# Substitutions in a nanobody against 3-dehydroquinate dehydratase

The target, 3-dehydroquinate dehydratase from the Terrabacteria group: MKIAIIHGPNLNMLGKRSKEHYGILTLDEICDMIIEKFPSVDFIFFQSNHEGQIIDFIQDVYVDGLVINAGAYTHTSIAIRDALEILTIPKIEVHLSNIYLREPFRHTNYIKDVVLKTFYGEKELSYLKGIQFLVEKIQEIK

The starting nanobody: QVQLQESGGGLVQAGGSLRLSCAASGNSYYIYRLGWYRQAPGKEREFVAAITRLGRTEYADSVKGRFTISRDNAKNTVYLQMNSLKPEDTAVYYCASGGTLYWGQGTQVTVSS

The site spans a target helix bearing Asp28, Asp32 and Glu36 and a neighbouring strand, Asp42 to Gln47. The binder approaches it with its three loops, CDR1, CDR2 and CDR3. Numbering is sequential along each chain and follows no antibody scheme. Every structure and effect here is computed, and none is measured.

## Variant 1

What does p.Arg53Thr, in CDR2, do to the starting design?

The predicted effect is strongly negative. Binder Arg53 lies against target Asp28 and forms a salt bridge with it, whereas the variant has no reliable pose. Threonine is short and neutral, so it probably cannot replace that charge pair. The starting design remains the running best.

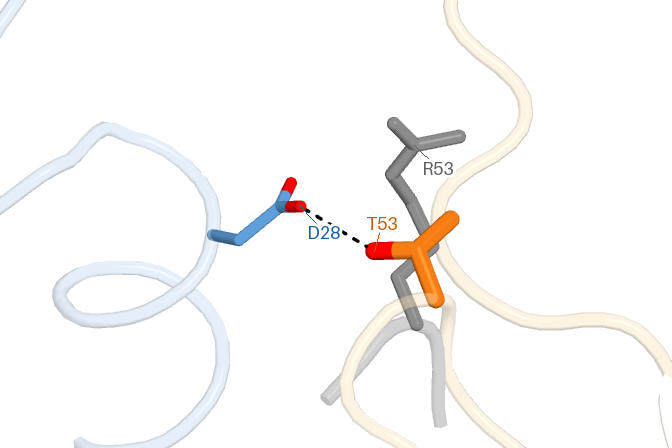
The site of p.Arg53Thr beside target Asp28, with the old side chain gray, the new one orange and target residues blue. Each close-up shows one of several predicted models, with close polar atoms joined by dashes; the description keeps to bonds found in a majority of the models.

## Variant 2

How does the running best respond to p.Tyr32His in CDR1 with p.Leu101Glu in CDR3?

The predicted effect is positive, and both substitutions are kept. Binder His32 retains the tyrosine's hydrogen bond to the target's Asp32 side chain, but loses its backbone hydrogen bonds and its contact with target Ile35. Binder Glu101 leaves target Ile44 and only grazes Lys2 and Tyr62. Elsewhere, binder Thr52 gains a hydrogen bond to target Asp32 as binder Arg56 loses its salt bridge there. These contacts do not clearly explain the gain, and neither substitution can be credited alone.

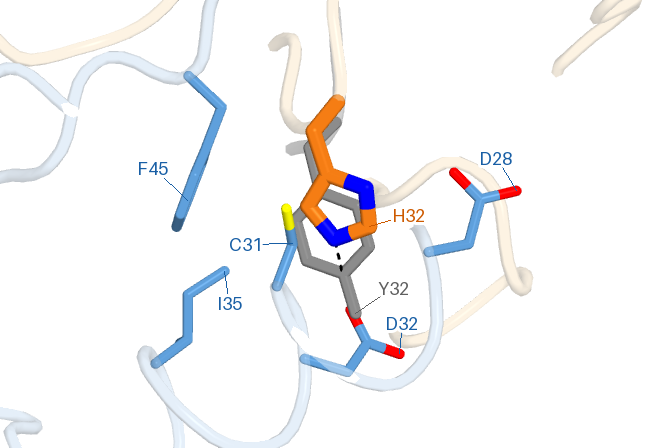
Close-up of p.Tyr32His with target Asp28, Cys31, Asp32, Ile35 and Phe45.

## Variant 3

What follows from p.Thr100Lys in CDR3?

This variant becomes the running best, with a positive predicted effect. Binder Thr100 merely brushes target Lys2, while the longer, positively charged lysine forms a salt bridge with target Asp42, a likely source of the gain. CDR1 also resettles: binder Tyr29 picks up target Leu27 and Phe45, and binder Tyr30 trades target Leu27, Asp28 and Gln47 for Ile44.

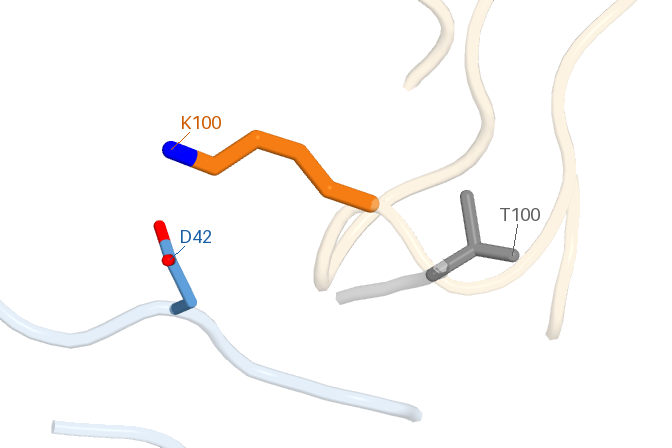
Close-up of p.Thr100Lys with target Asp42, the old binder superposed on the new pose.

## Variant 4

How does p.Gly99Pro, also in CDR3, fare?

Its predicted effect is large and negative, so the running best stands. The backbone of binder Gly99 hydrogen-bonds to target Lys2 and to the backbone of target Phe43. With proline, no convincing pose emerges. Proline lacks an amide hydrogen and restricts backbone shape, and either property could spoil this close approach.

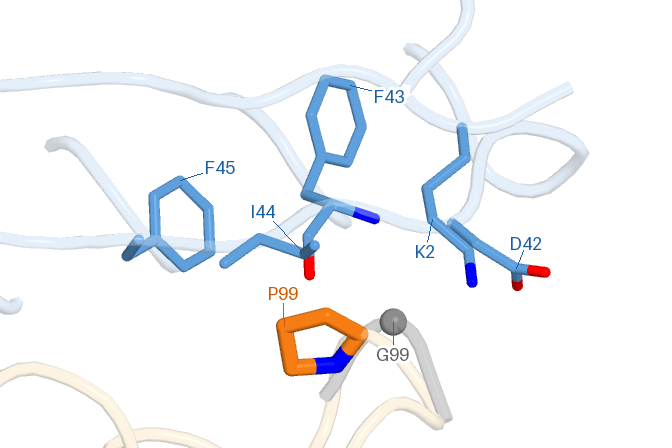
Close-up of p.Gly99Pro with target Lys2 and Asp42 to Phe45, the variant superposed on the earlier pose.

## Variant 5

What happens when p.Tyr30His in CDR1 joins p.Arg56Tyr in CDR2?

The pair is dropped, its predicted effect being sharply negative. Binder Tyr30 rests on target Ile44, Phe46 and Phe57, and binder Arg56 on target Glu36; the variant cannot be placed with confidence. Histidine may be too polar for that hydrophobic patch, and tyrosine removes a positive charge beside an acidic helix. Either could be responsible.

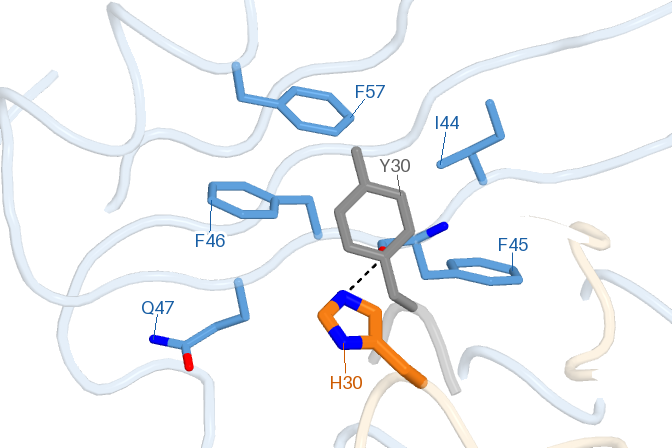
Close-up of p.Tyr30His with target Ile44 to Gln47 and Phe57.

## Variant 6

What comes of p.Tyr29Phe and p.Tyr30Phe together in CDR1?

The predicted effect is strongly negative, and neither is kept. Each substitution removes only a hydroxyl, yet the rings rearrange. Binder residue 29 loses target Leu27, Phe45 and Gln47, retaining just Phe46. Binder residue 30 keeps its backbone bond but moves from target Ile44, Phe46 and Phe57 to Cys31 and Phe45. A salt bridge between binder Glu101 and target Lys2 also disappears. The hydroxyls may help orient the rings, though their roles are not separated here.

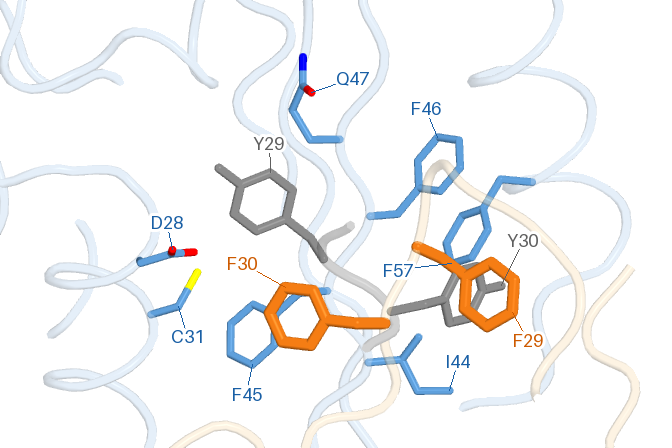
Close-up of p.Tyr30Phe and p.Tyr29Phe with target Asp28, Cys31, Ile44 to Gln47 and Phe57.

## Variant 7

What is the result of p.Tyr30Leu alone?

A positive predicted effect makes this the running best. Binder Leu30 gives up target Ile44 and Phe57, but still touches Phe46 and keeps the backbone-to-backbone hydrogen bond with Phe45. Binder Lys100 now also lies against target Asp42. Position 30 thus needs neither ring nor hydroxyl, and a smaller hydrophobic side chain may settle more easily against the strand.

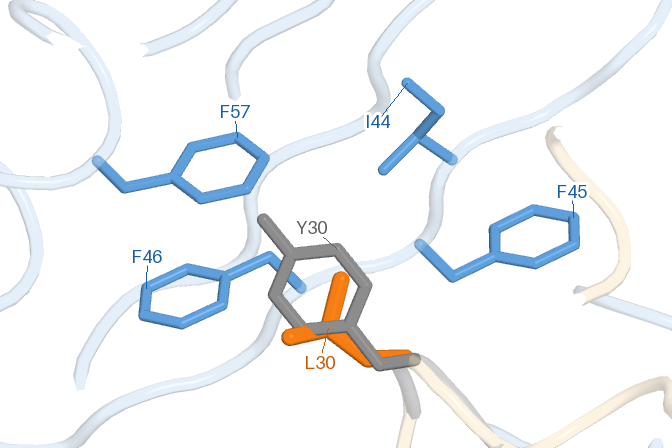
Close-up of p.Tyr30Leu with target Ile44, Phe45, Phe46 and Phe57.

## Variant 8

How do p.Asn27Leu in CDR1 and p.Thr52Asn in CDR2 compare with the running best?

Their predicted effect is heavily negative, and both are discarded. Binder Asn27 touches target Phe46 and hydrogen-bonds to the Gln47 backbone, while binder Thr52 hydrogen-bonds to target Asp32. The variant yields no dependable pose. A leucine side chain cannot hydrogen-bond, and asparagine holds its donor farther out than threonine, so both bonds are plausibly at risk.

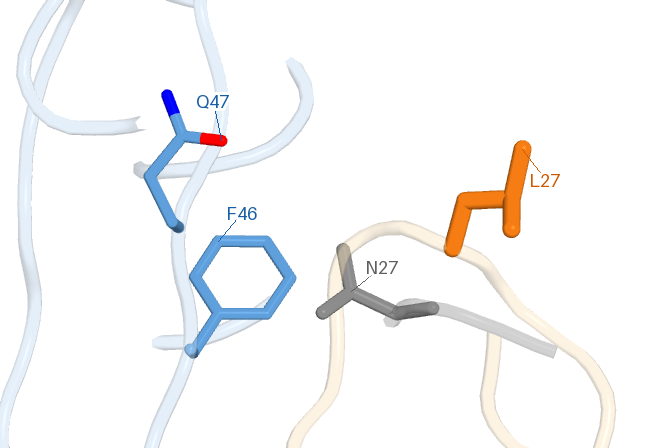
Close-up of p.Asn27Leu with target Phe46 and Gln47.

## Variant 9

And if p.Thr52Asn is paired with p.Gly98Met in CDR3?

The running best is unchanged, because the predicted effect is strongly negative. The binder adopts a different pose, with its Asn52 bonding to target Asp42 instead of Asp32. Binder Gly98 has only faint contact with target Asp42 and Phe43, and methionine does no more than skim Ile44. Both variants carrying Asn52 fare badly, which casts suspicion on it without isolating it.

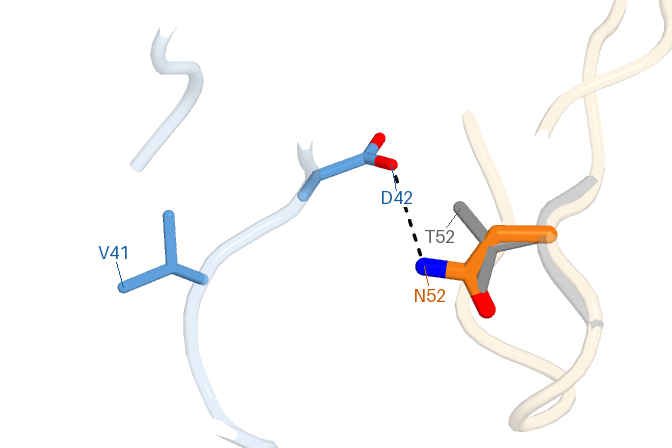
Close-up of p.Thr52Asn with target Val41 and Asp42, the old binder superposed on the new pose.

## Variant 10

What do p.Leu30Asn in CDR1 and p.Gly99Trp in CDR3 bring?

They bring a large negative predicted effect and are not retained. Binder Leu30 and Gly99 pair with the backbone of target Phe45 and Phe43, respectively, and both pairings vanish as the pose shifts. Binder Asn30 bonds to the target's Gln47 backbone instead, and binder Trp99 lies on target Phe57, Asp60 and Val61. Binder Glu101 ends up near the like-charged target Asp60. The new packing apparently cannot repay the loss of alignment with the strand.

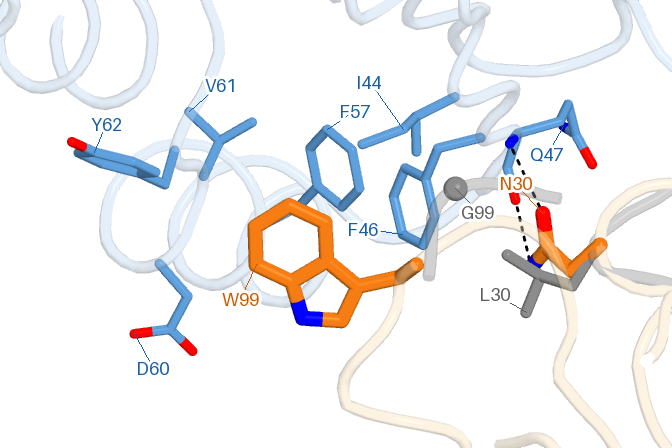
Close-up of p.Gly99Trp and p.Leu30Asn with target Ile44, Phe46, Gln47, Phe57 and Asp60 to Tyr62, the old binder superposed on the new pose.

## Variant 11

What does p.Lys100Arg change in CDR3?

The predicted effect is steeply negative, so lysine stays. Binder Lys100 forms a salt bridge with target Asp42, but the arginine variant has no reliable pose despite its equal charge. The contacts do not show why; the broader guanidinium group may fit poorly here.

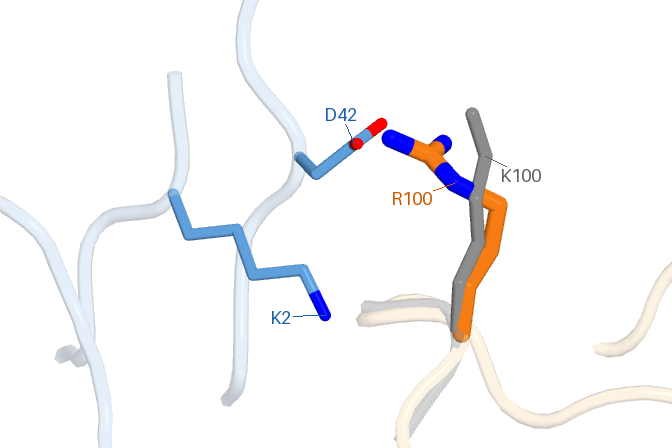
Close-up of p.Lys100Arg with target Lys2 and Asp42, the variant superposed on the earlier pose.

## Variant 12

Where do p.Ser28Ala and p.His32Tyr, both in CDR1, lead?

They lead to a new running best, with a positive predicted effect. Binder residue 28 makes no lasting target contact in either form. Like the histidine, the restored binder Tyr32 touches target Asp28, Cys31 and Phe45 and hydrogen-bonds to Asp32. It also packs against target Asp32 and Ile35, and its bond to Asp28 goes to the backbone. Fuller packing between helix and strand may explain the gain, although alanine could contribute through loop shape.

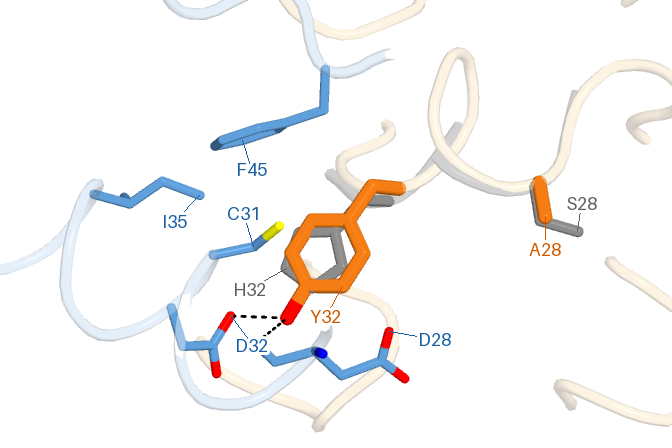
Close-up of p.His32Tyr and p.Ser28Ala with target Asp28, Cys31, Asp32, Ile35 and Phe45.

## Variant 13

How does p.Tyr29Phe in CDR1 fare alongside p.Gly98Leu in CDR3?

Strongly negative is the predicted effect, and both are set aside. Binder Phe29 keeps the tyrosine's packing but loses its hydrogen bond to target Asp28. Binder Leu98 presses against target Ile35, Phe43 and Phe45, where glycine hardly touches, and the salt bridge from binder Lys100 to target Asp42 breaks. The missing hydroxyl, a displaced CDR3 or both may be to blame.

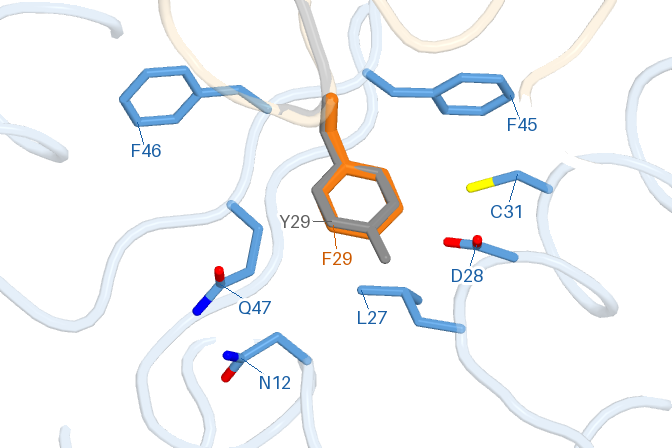
Close-up of p.Tyr29Phe with target Asn12, Leu27, Asp28, Cys31 and Phe45 to Gln47.

## Variant 14

What about p.Tyr29Ile by itself?

Tyrosine is retained, as the predicted effect is large and negative. Binder Ile29 still touches target Leu27, Phe45, Phe46 and Gln47, but loses Cys31 and the hydrogen bond to Asp28. Hydrophobic packing alone seems insufficient here, which fits both Phe29 variants too.

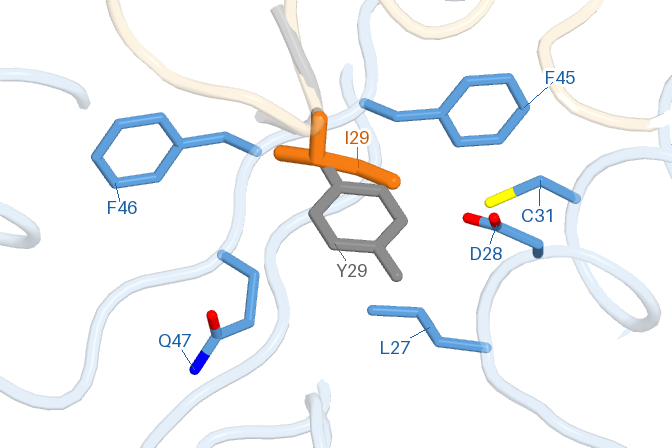
Close-up of p.Tyr29Ile with target Leu27, Asp28, Cys31 and Phe45 to Gln47.

## Variant 15

What results from p.Tyr29Leu in CDR1 with p.Thr52Leu in CDR2?

The predicted effect is severely negative, and the running best holds. Binder Tyr29 and Thr52 offer hydroxyls to target Asp28 and Asp32, respectively. With two leucines, no credible pose is found. Replacing polar partners of these carboxylates with hydrocarbon is a likely cause, though the share of each is unknown.

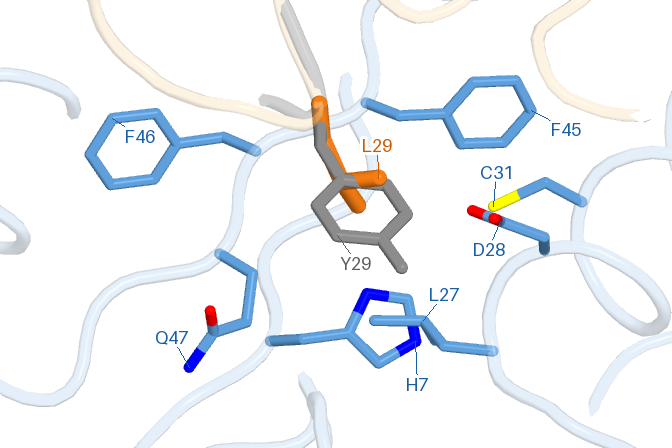
Close-up of p.Tyr29Leu with target His7, Leu27, Asp28, Cys31 and Phe45 to Gln47.

## The final design

Variant 12 is the best overall, carrying p.Ser28Ala, p.Tyr30Leu, p.Thr100Lys and p.Leu101Glu relative to the start. Their combined predicted effect is strongly positive, and the interface is modelled with confidence.

Its sequence: QVQLQESGGGLVQAGGSLRLSCAASGNAYLIYRLGWYRQAPGKEREFVAAITRLGRTEYADSVKGRFTISRDNAKNTVYLQMNSLKPEDTAVYYCASGGKEYWGQGTQVTVSS

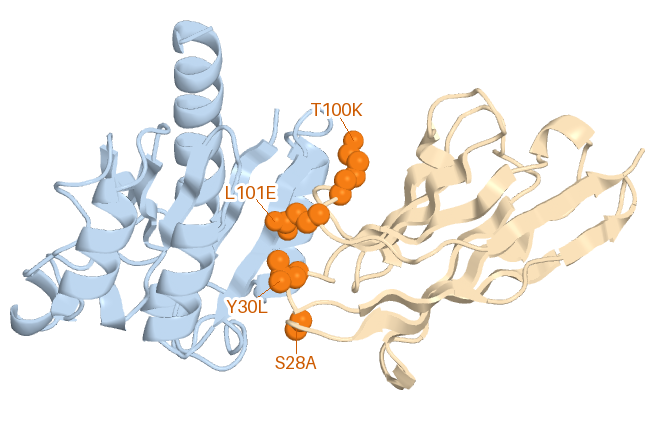
The final complex, with the target pale blue, the binder pale orange and side chains that differ from the start as orange spheres.

## What this target wants

Against the acidic helix, the predictions favor hydrogen-bond donors and positive charge. Binder Tyr29 and Tyr32 combine ring packing around target Cys31 and Phe45 with bonds to Asp28 and Asp32. Binder Thr52 adds a hydroxyl for target Asp32, binder Leu54 lies along the helix, and binder Arg53 and Arg56 pair with target Asp28 and Glu36.

Along the strand, they favor backbone pairing through binder Leu30 and Gly99, a modest hydrophobic side chain at binder position 30, and lysine at 100 for target Asp42. Binder Asn27 and Glu101 complete this side, though neither is tested alone.

The clearest substitutions to avoid in the binder are threonine at 53, isoleucine at 29, proline at 99 and arginine at 100. On evidence from paired substitutions only, the predictions also disfavor other hydroxyl-free residues at 29, replacements for Thr52, histidine or asparagine at 30, and bulk at 98 or 99.